Recognition of holo-[acyl-carrier-protein] synthase by a minibinder

The target is holo-[acyl-carrier-protein] synthase from Staphylococcus epidermidis.

Target sequence: MIYGIGIDLIEIERIKNLQNQTKFIERILTIEERDKLNQYTHEQRRLEFLAGRFTVKEAFSKALGTGLGKSVSFQDINCYNDALGKPCIDYPGFYTHVSITHTENYAMSQVILEKNE

Starting binder sequence: SNMTEEEDREYFEKRVDMYVAHPSILLIFADSMTLKQKKLIFKIYRKRLLELGGTEEEAEEVYRKLKGLN

Here is the predicted structure of the unmutated complex.
């Protein structure tokens, strides 16, 4: 049973223009996601990754319907890639479907939450 | 920047609930905003904060932090 659907879109320029990207990274990304980010050497690839991980967590919170608040923050959501490169989120009580896409100028994510029932 | 005022308004309105829940993220983005952009996001933020049960004192604290940037 589909519990919720969320979508989010960001102009990559908004992340590129941050004066303190380190503070953003530390606030938004898990340690595992930061390790993945550090494997990228090209600025555009790093920006796409940052934008993708930001939008997917926003999309997740929208699908959850409660938003990101006291009980769920950006650090509580870890997005990883499986062996086929597919983005995944594991969250208790849900089967989570994730898609992340980008152009040179935008990143977009969609999340579908299904109840295990 | 390359964003129009209408693009900024749509962007801010779509994510204001996240900013109310996590003001530190708003402040991170605000560090590179123009004064015009900061005024716009604060207007949207304050309205939504109050709708969600926040106080004027909470809004004023965020306003002071926004003013202290750049």
């Amino acid at each position: 049973m589909i519990y919720g659907i969320g979508i989010d879109l960001i102009e990559i320029e908004r992340i590129k223009n941050l004066q303190n990207q380190t503070k953003f990274i530390e606030r938004i990304l898990t340690i595992e996601e930061r390790d993945k980010l550090n494997q990228y050497t090209h600025e555009q690839r790093r920006l796409e990754f940052l934008a993708g991980r930001f939008t997917v967590k926003e999309a997740f919170s929208k699908a959850l319907g409660t938003g990101l608040g006291k009980s769920v923050s950006f650090q509580d959501i870890n997005c990883y890639n499986d062996a086929l490169g597919k983005p995944c989120i594991d969250y208790p009580g849900f089967y989570t479907h994730v898609s992340i896409t980008h152009t040179e100028n935008y990143a977009m994510s969609q999340v579908i939450l299904e109840k295990n029932e | 920047s390359n964003m129009t005022e209408e693009e900024d308004r749509e962007y801010f309105e779509k994510r204001v609930d996240m900013y109310v829940a996590h003001p530190s993220i708003l402040l991170i983005f605000a560090d590179s905003m123009t004064l015009k952009q900061k005024k716009l996001i604060f207007k949207i933020y304050r309205k939504r904060l109050l709708e969600l049960g926040g106080t004027e004192e909470e809004a004023e604290e965020v306003y002071r932090k926004l003013k202290g940037l750049n």

All structures and binding outcomes here are computed predictions, not measurements.

The first design, M18F/D31P, ranks far lower than the starting binder. Binder Met18 originally rests against target Phe54, Glu58 and Phe74, while the backbone of binder Asp31 hydrogen-bonds to target Gln19. The variant cannot be placed reliably. A rigid ring may fit poorly where methionine flexes, or proline may distort helix 2.

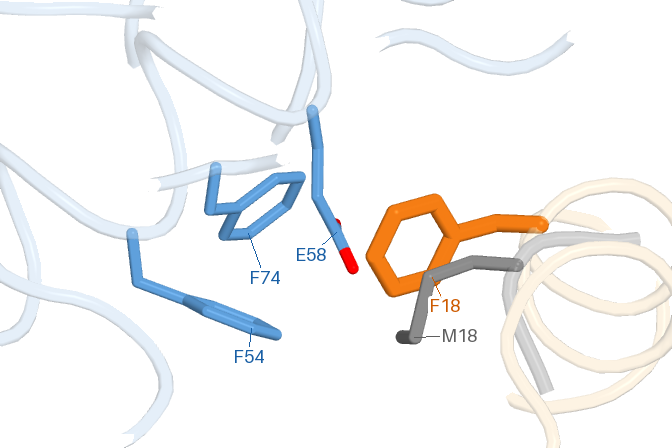
M18F beside target Phe54, Glu58 and Phe74, with the old side chain gray, the new one orange and target residues blue. Only one of the repeated predictions is pictured each time, with dashes for its possible hydrogen bonds; the discussion ignores those that don't recur across predictions.

D8E/Y11F/I28L/S32K is predicted to be strongly deleterious. In the starting binder, Asp8 forms a salt bridge with target Arg14, Tyr11 lies against target Ile10 and Arg14, Ile28 meets target Lys23, Phe24 and Arg27, and Ser32 hydrogen-bonds to the backbone of target Asn17. No dependable complex emerges to show which replacement is responsible.

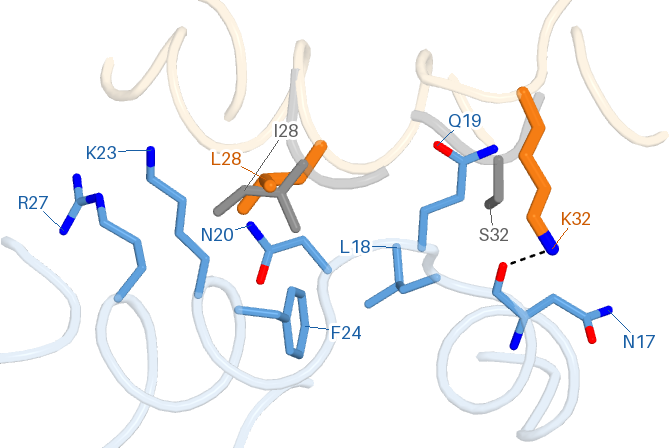
I28L and S32K near target Asn17, Lys23, Phe24 and Arg27.

M3F/S24D is predicted to improve binding and becomes the running best. Binder Phe3 covers target Glu11, Glu13 and Arg14, as methionine does. Binder Asp24 replaces serine's hydrogen bond to target Arg27 with a salt bridge and closer packing. Pairing opposite charges is a plausible source of the gain, although the new ring may contribute.

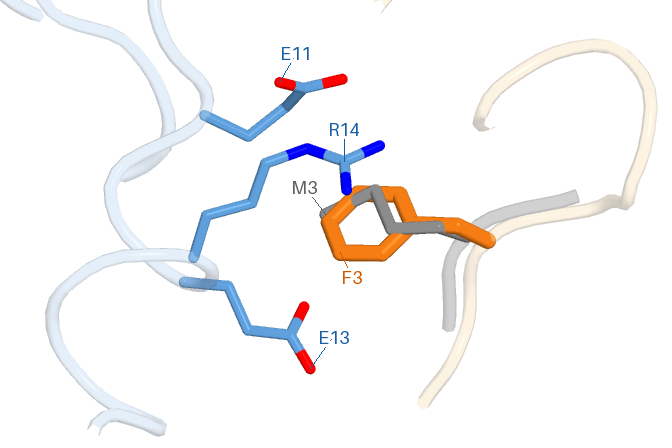
M3F beside target Glu11, Glu13 and Arg14.

H22Q/V62I is predicted to be neutral and is not kept. In the binder's loop, Gln22 preserves histidine's hydrogen bond to target Arg27 and adds contact with target Phe74, suggesting that an amide can do the polar ring's job. Binder position 62, in helix 4, makes no lasting contact with the target either way.

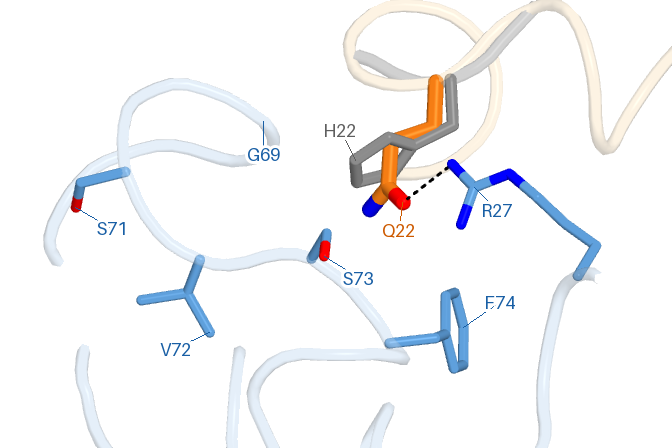
H22Q near target Arg27 and Phe74.

With K14S/H22N, the design ranks higher, and both changes are carried forward. Binder Asn22 keeps the hydrogen bond to target Arg27 and also bonds to the backbone of target Leu68, so the short amide may be well sized to bridge them. Binder Ser14 only grazes target Lys62, but removing a lysine near that positive charge could also help.

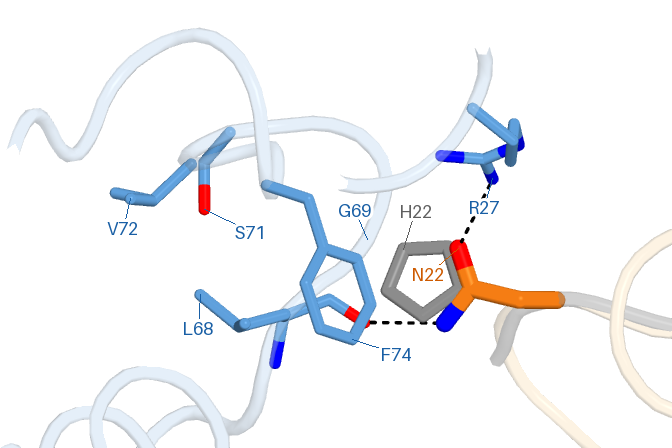
H22N near target Arg27, Leu68 and Phe74.

R15M/M18R/D24Y/F29V is far less likely to bind than the running best, by the model, which finds no convincing arrangement. The changes remove the charges that pair binder Arg15 with target Asp8 and Glu58, and binder Asp24 with target Arg27. They also put a charge into the largely hydrophobic site of binder Met18 and shrink binder Phe29, which lies against target Leu18, Phe24 and Phe54. Any of these could be costly.

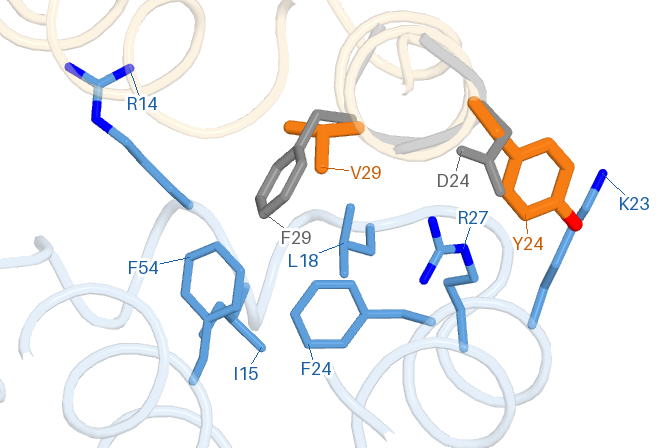
F29V and D24Y laid onto the earlier pose, near target Leu18, Phe24, Arg27 and Phe54.

F3Y/Y11F ranks about level with the running best, which stands. Binder Tyr3 still meets target Glu11, Glu13 and Arg14, and binder Phe11 still meets target Ile10 and Arg14, although binder Arg15 loses touch with target Phe54. At both changed positions, the ring seems to matter more than a hydroxyl.

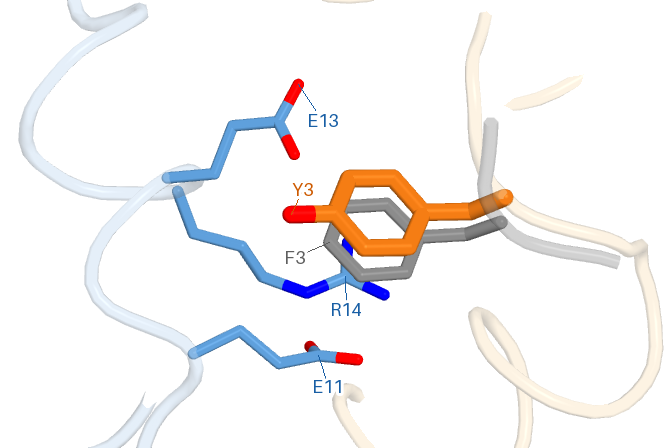
F3Y beside target Glu11, Glu13 and Arg14.

D8E/I28S is predicted to impair binding severely, and its placement is uncertain. Glutamate keeps the charge of binder Asp8, but its extra length may spoil the pairing with target Arg14. Serine removes most of the hydrocarbon that binder Ile28 presents to target Lys23 and Phe24. The two effects cannot be separated.

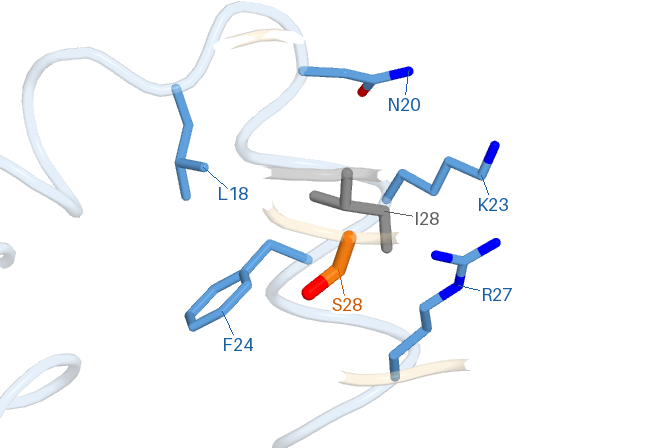
I28S near target Lys23, Phe24 and Arg27.

N22M/F29Y ranks far lower. Binder Met22 touches target Ser61 and Val72 but gives up the hydrogen bonds to target Arg27 and Leu68. Binder Tyr29 keeps only target Phe54, perhaps because a hydroxyl is unwelcome in that hydrophobic pocket. The whole binder shifts, drawing its Arg15 and Met18 off target Phe54 and loosening the fit of its Asp24 against target Arg27.

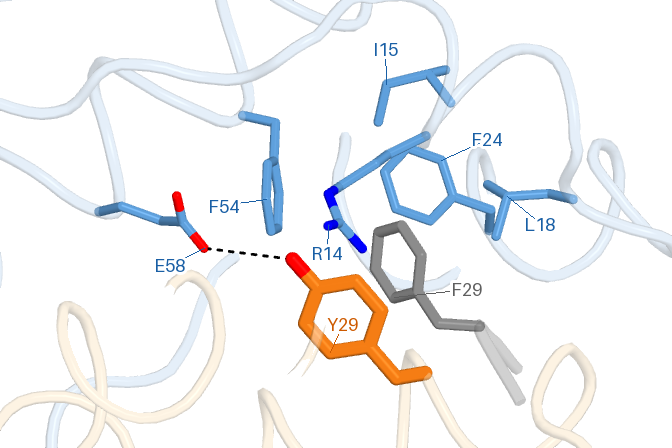
F29Y near target Leu18, Phe24 and Phe54.

R15H/S32N is predicted to be beneficial and becomes the running best. Binder His15 gives up arginine's salt bridges and its bond to the backbone of target Leu9, instead hydrogen-bonding to target Asp8 and nestling against that residue, Phe54 and Glu58. Binder Asn32 trades serine's contact with target Leu18 for packing and a backbone hydrogen bond at target Asn17. Elsewhere, the backbone of binder Ser14 bonds to target Lys62, and binder Phe29 reaches target Ile10 and Arg14. A closer overall fit may outweigh the lost charge pairs.

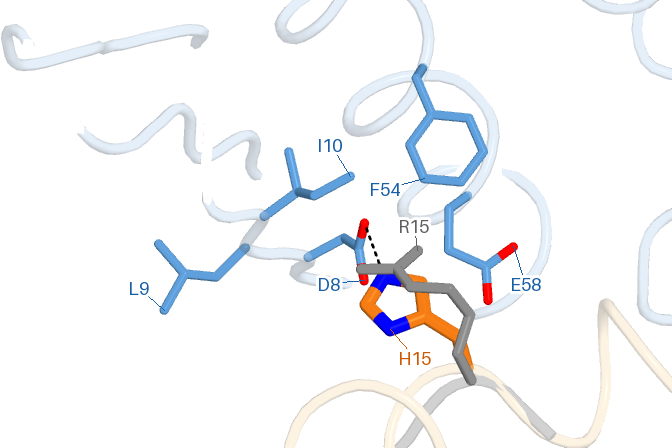
R15H beside target Asp8, Phe54 and Glu58.

D8N/N22P makes binding much less likely, by the model. Binder Asn8 reduces the salt bridge with target Arg14 to a hydrogen bond. Binder Pro22, with no polar side chain, loses the bonds to target Arg27 and Leu68. Binder His15 and Met18 leave target Phe54, and the bond to target Lys62 disappears, suggesting that the disturbance spreads across the interface.

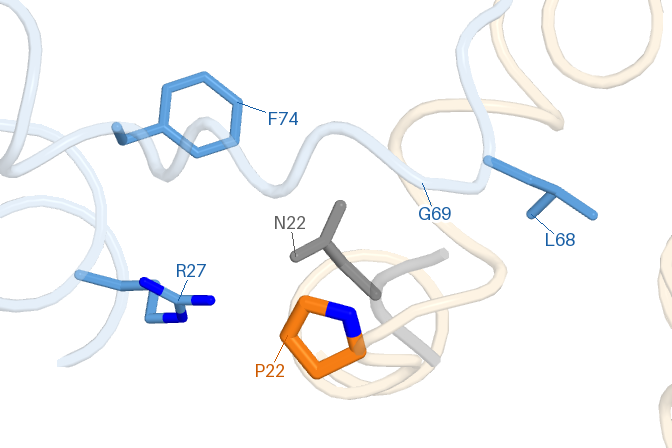
N22P near target Arg27 and Leu68.

M18P/A21E is predicted to be highly deleterious, with no trustworthy bound structure. Proline removes the side chain that binder Met18 extends toward target Phe54, Glu58 and Phe74, and may kink helix 1. Binder Ala21 only brushes target Leu68, where a larger, charged residue might also fit poorly.

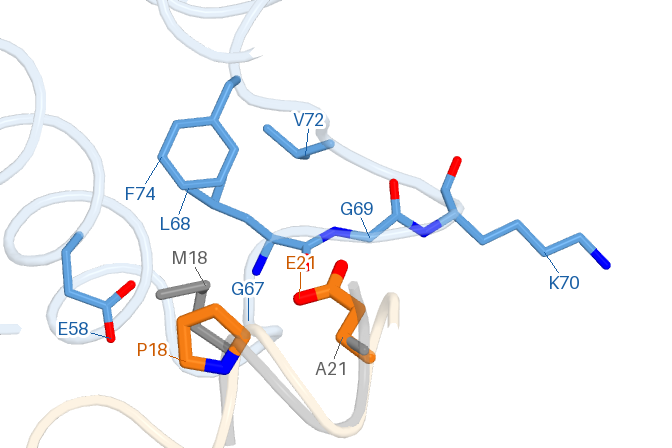
M18P and A21E laid onto the earlier pose, near target Glu58, Leu68 and Phe74.

F29L/D31R ranks far below the running best, and the model cannot settle on a binding mode. Binder Phe29 normally sits among target Ile10, Arg14, Leu18, Phe24 and Phe54, a space that leucine may underfill. Reversing the charge of binder Asp31, beside target Gln19, is an alternative explanation.

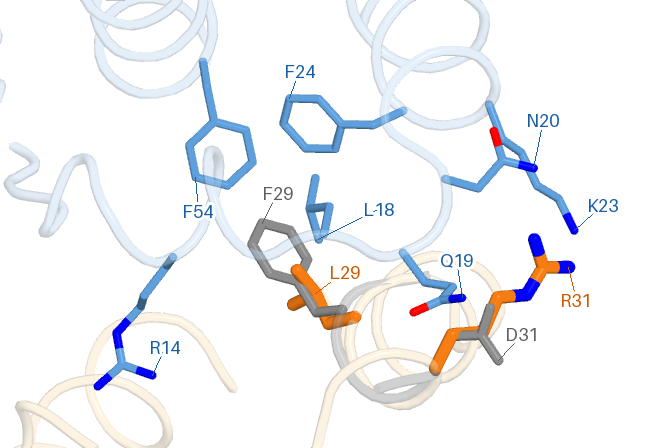
F29L and D31R laid onto the earlier pose, near target Leu18, Gln19, Phe24 and Phe54.

D24Y/I28Y is predicted to impair binding greatly. Binder Tyr24 forfeits the salt bridge to target Arg27 and scarcely reaches target Ile28 and Phe74. Binder Tyr28 stays against target Lys23 and Phe24 and gains a hydrogen bond to target Arg27, but binder Asn22 loses its own, and binder His15 and Met18 slip off target Phe54. The new bond appears a poor substitute for the network around the arginine.

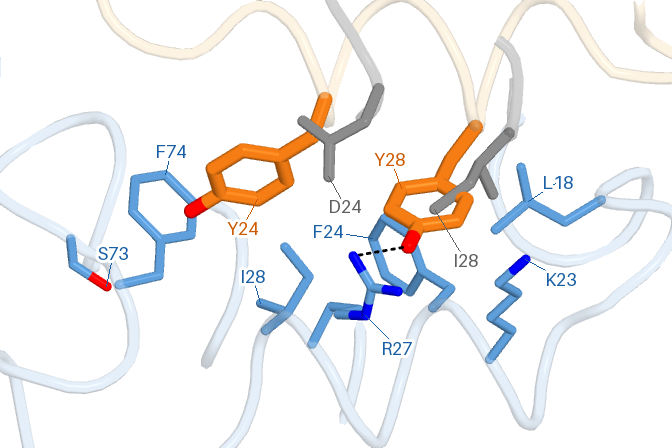
I28Y and D24Y near target Lys23, Phe24, Arg27 and Phe74.

E10A/E13L/L35K/V62I ranks higher and is carried forward. None of these binder positions, in helices 1, 3 and 4, touches the target consistently before or after, so their contacts do not explain the gain. An indirect effect of helix stability or the more positive net charge is possible.

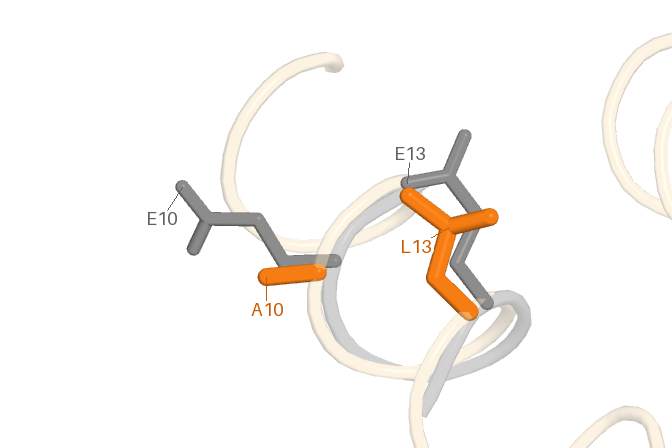
E10A and E13L, with no target residue close enough to draw.

I25M/F29W is predicted to be deleterious and is set aside. Binder Met25 stays on target Arg27 but exchanges target Phe74 for target Phe24 and Ile28. Binder Trp29 meets the same residues as phenylalanine, which by now include target Ile15. The larger ring may crowd the pocket, or the lost contact with target Phe74 may matter.

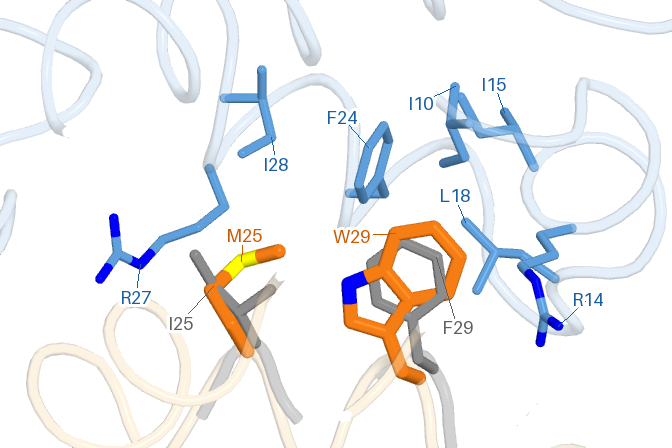
F29W and I25M near target Ile10, Ile15, Leu18, Phe24 and Arg27.

The best design overall carries M3F/E10A/E13L/K14S/R15H/H22N/S24D/S32N/L35K/V62I. It ranks far higher than the starting binder, and its interface is predicted with confidence.

Final binder sequence: SNFTEEEDRAYFLSHVDMYVANPDILLIFADNMTKKQKKLIFKIYRKRLLELGGTEEEAEEIYRKLKGLN

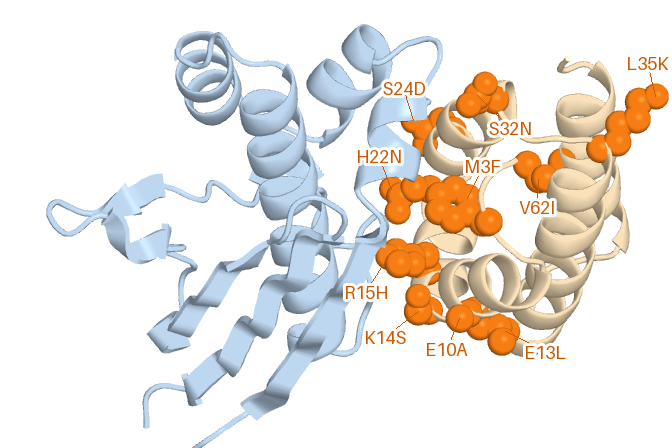
The whole final complex, with the target pale blue, the binder pale orange and side chains that differ from the start as orange spheres.

The predictions favor a binder with a hydrophobic center: Phe29 in the pocket lined by target Ile10, Ile15, Leu18, Phe24 and Phe54, flexible Met18 against target Phe54 and Phe74, and isoleucines at binder positions 25 and 28. Binder positions 3 and 11, which both meet target Arg14, appear to accept phenylalanine or tyrosine.

Around that center, they favor compact polar side chains. Binder Asp8 and Asp24 pair with target Arg14 and Arg27, binder Asn22 links target Arg27 to the Leu68 backbone, and binder His15 and Asn32 hydrogen-bond to target Asp8 and Asn17. They disfavor designs that remove those acidic groups, make binder position 22 nonpolar, replace binder Phe29 or put proline in the interface helices. Because every change is made alongside others, each preference remains an inference.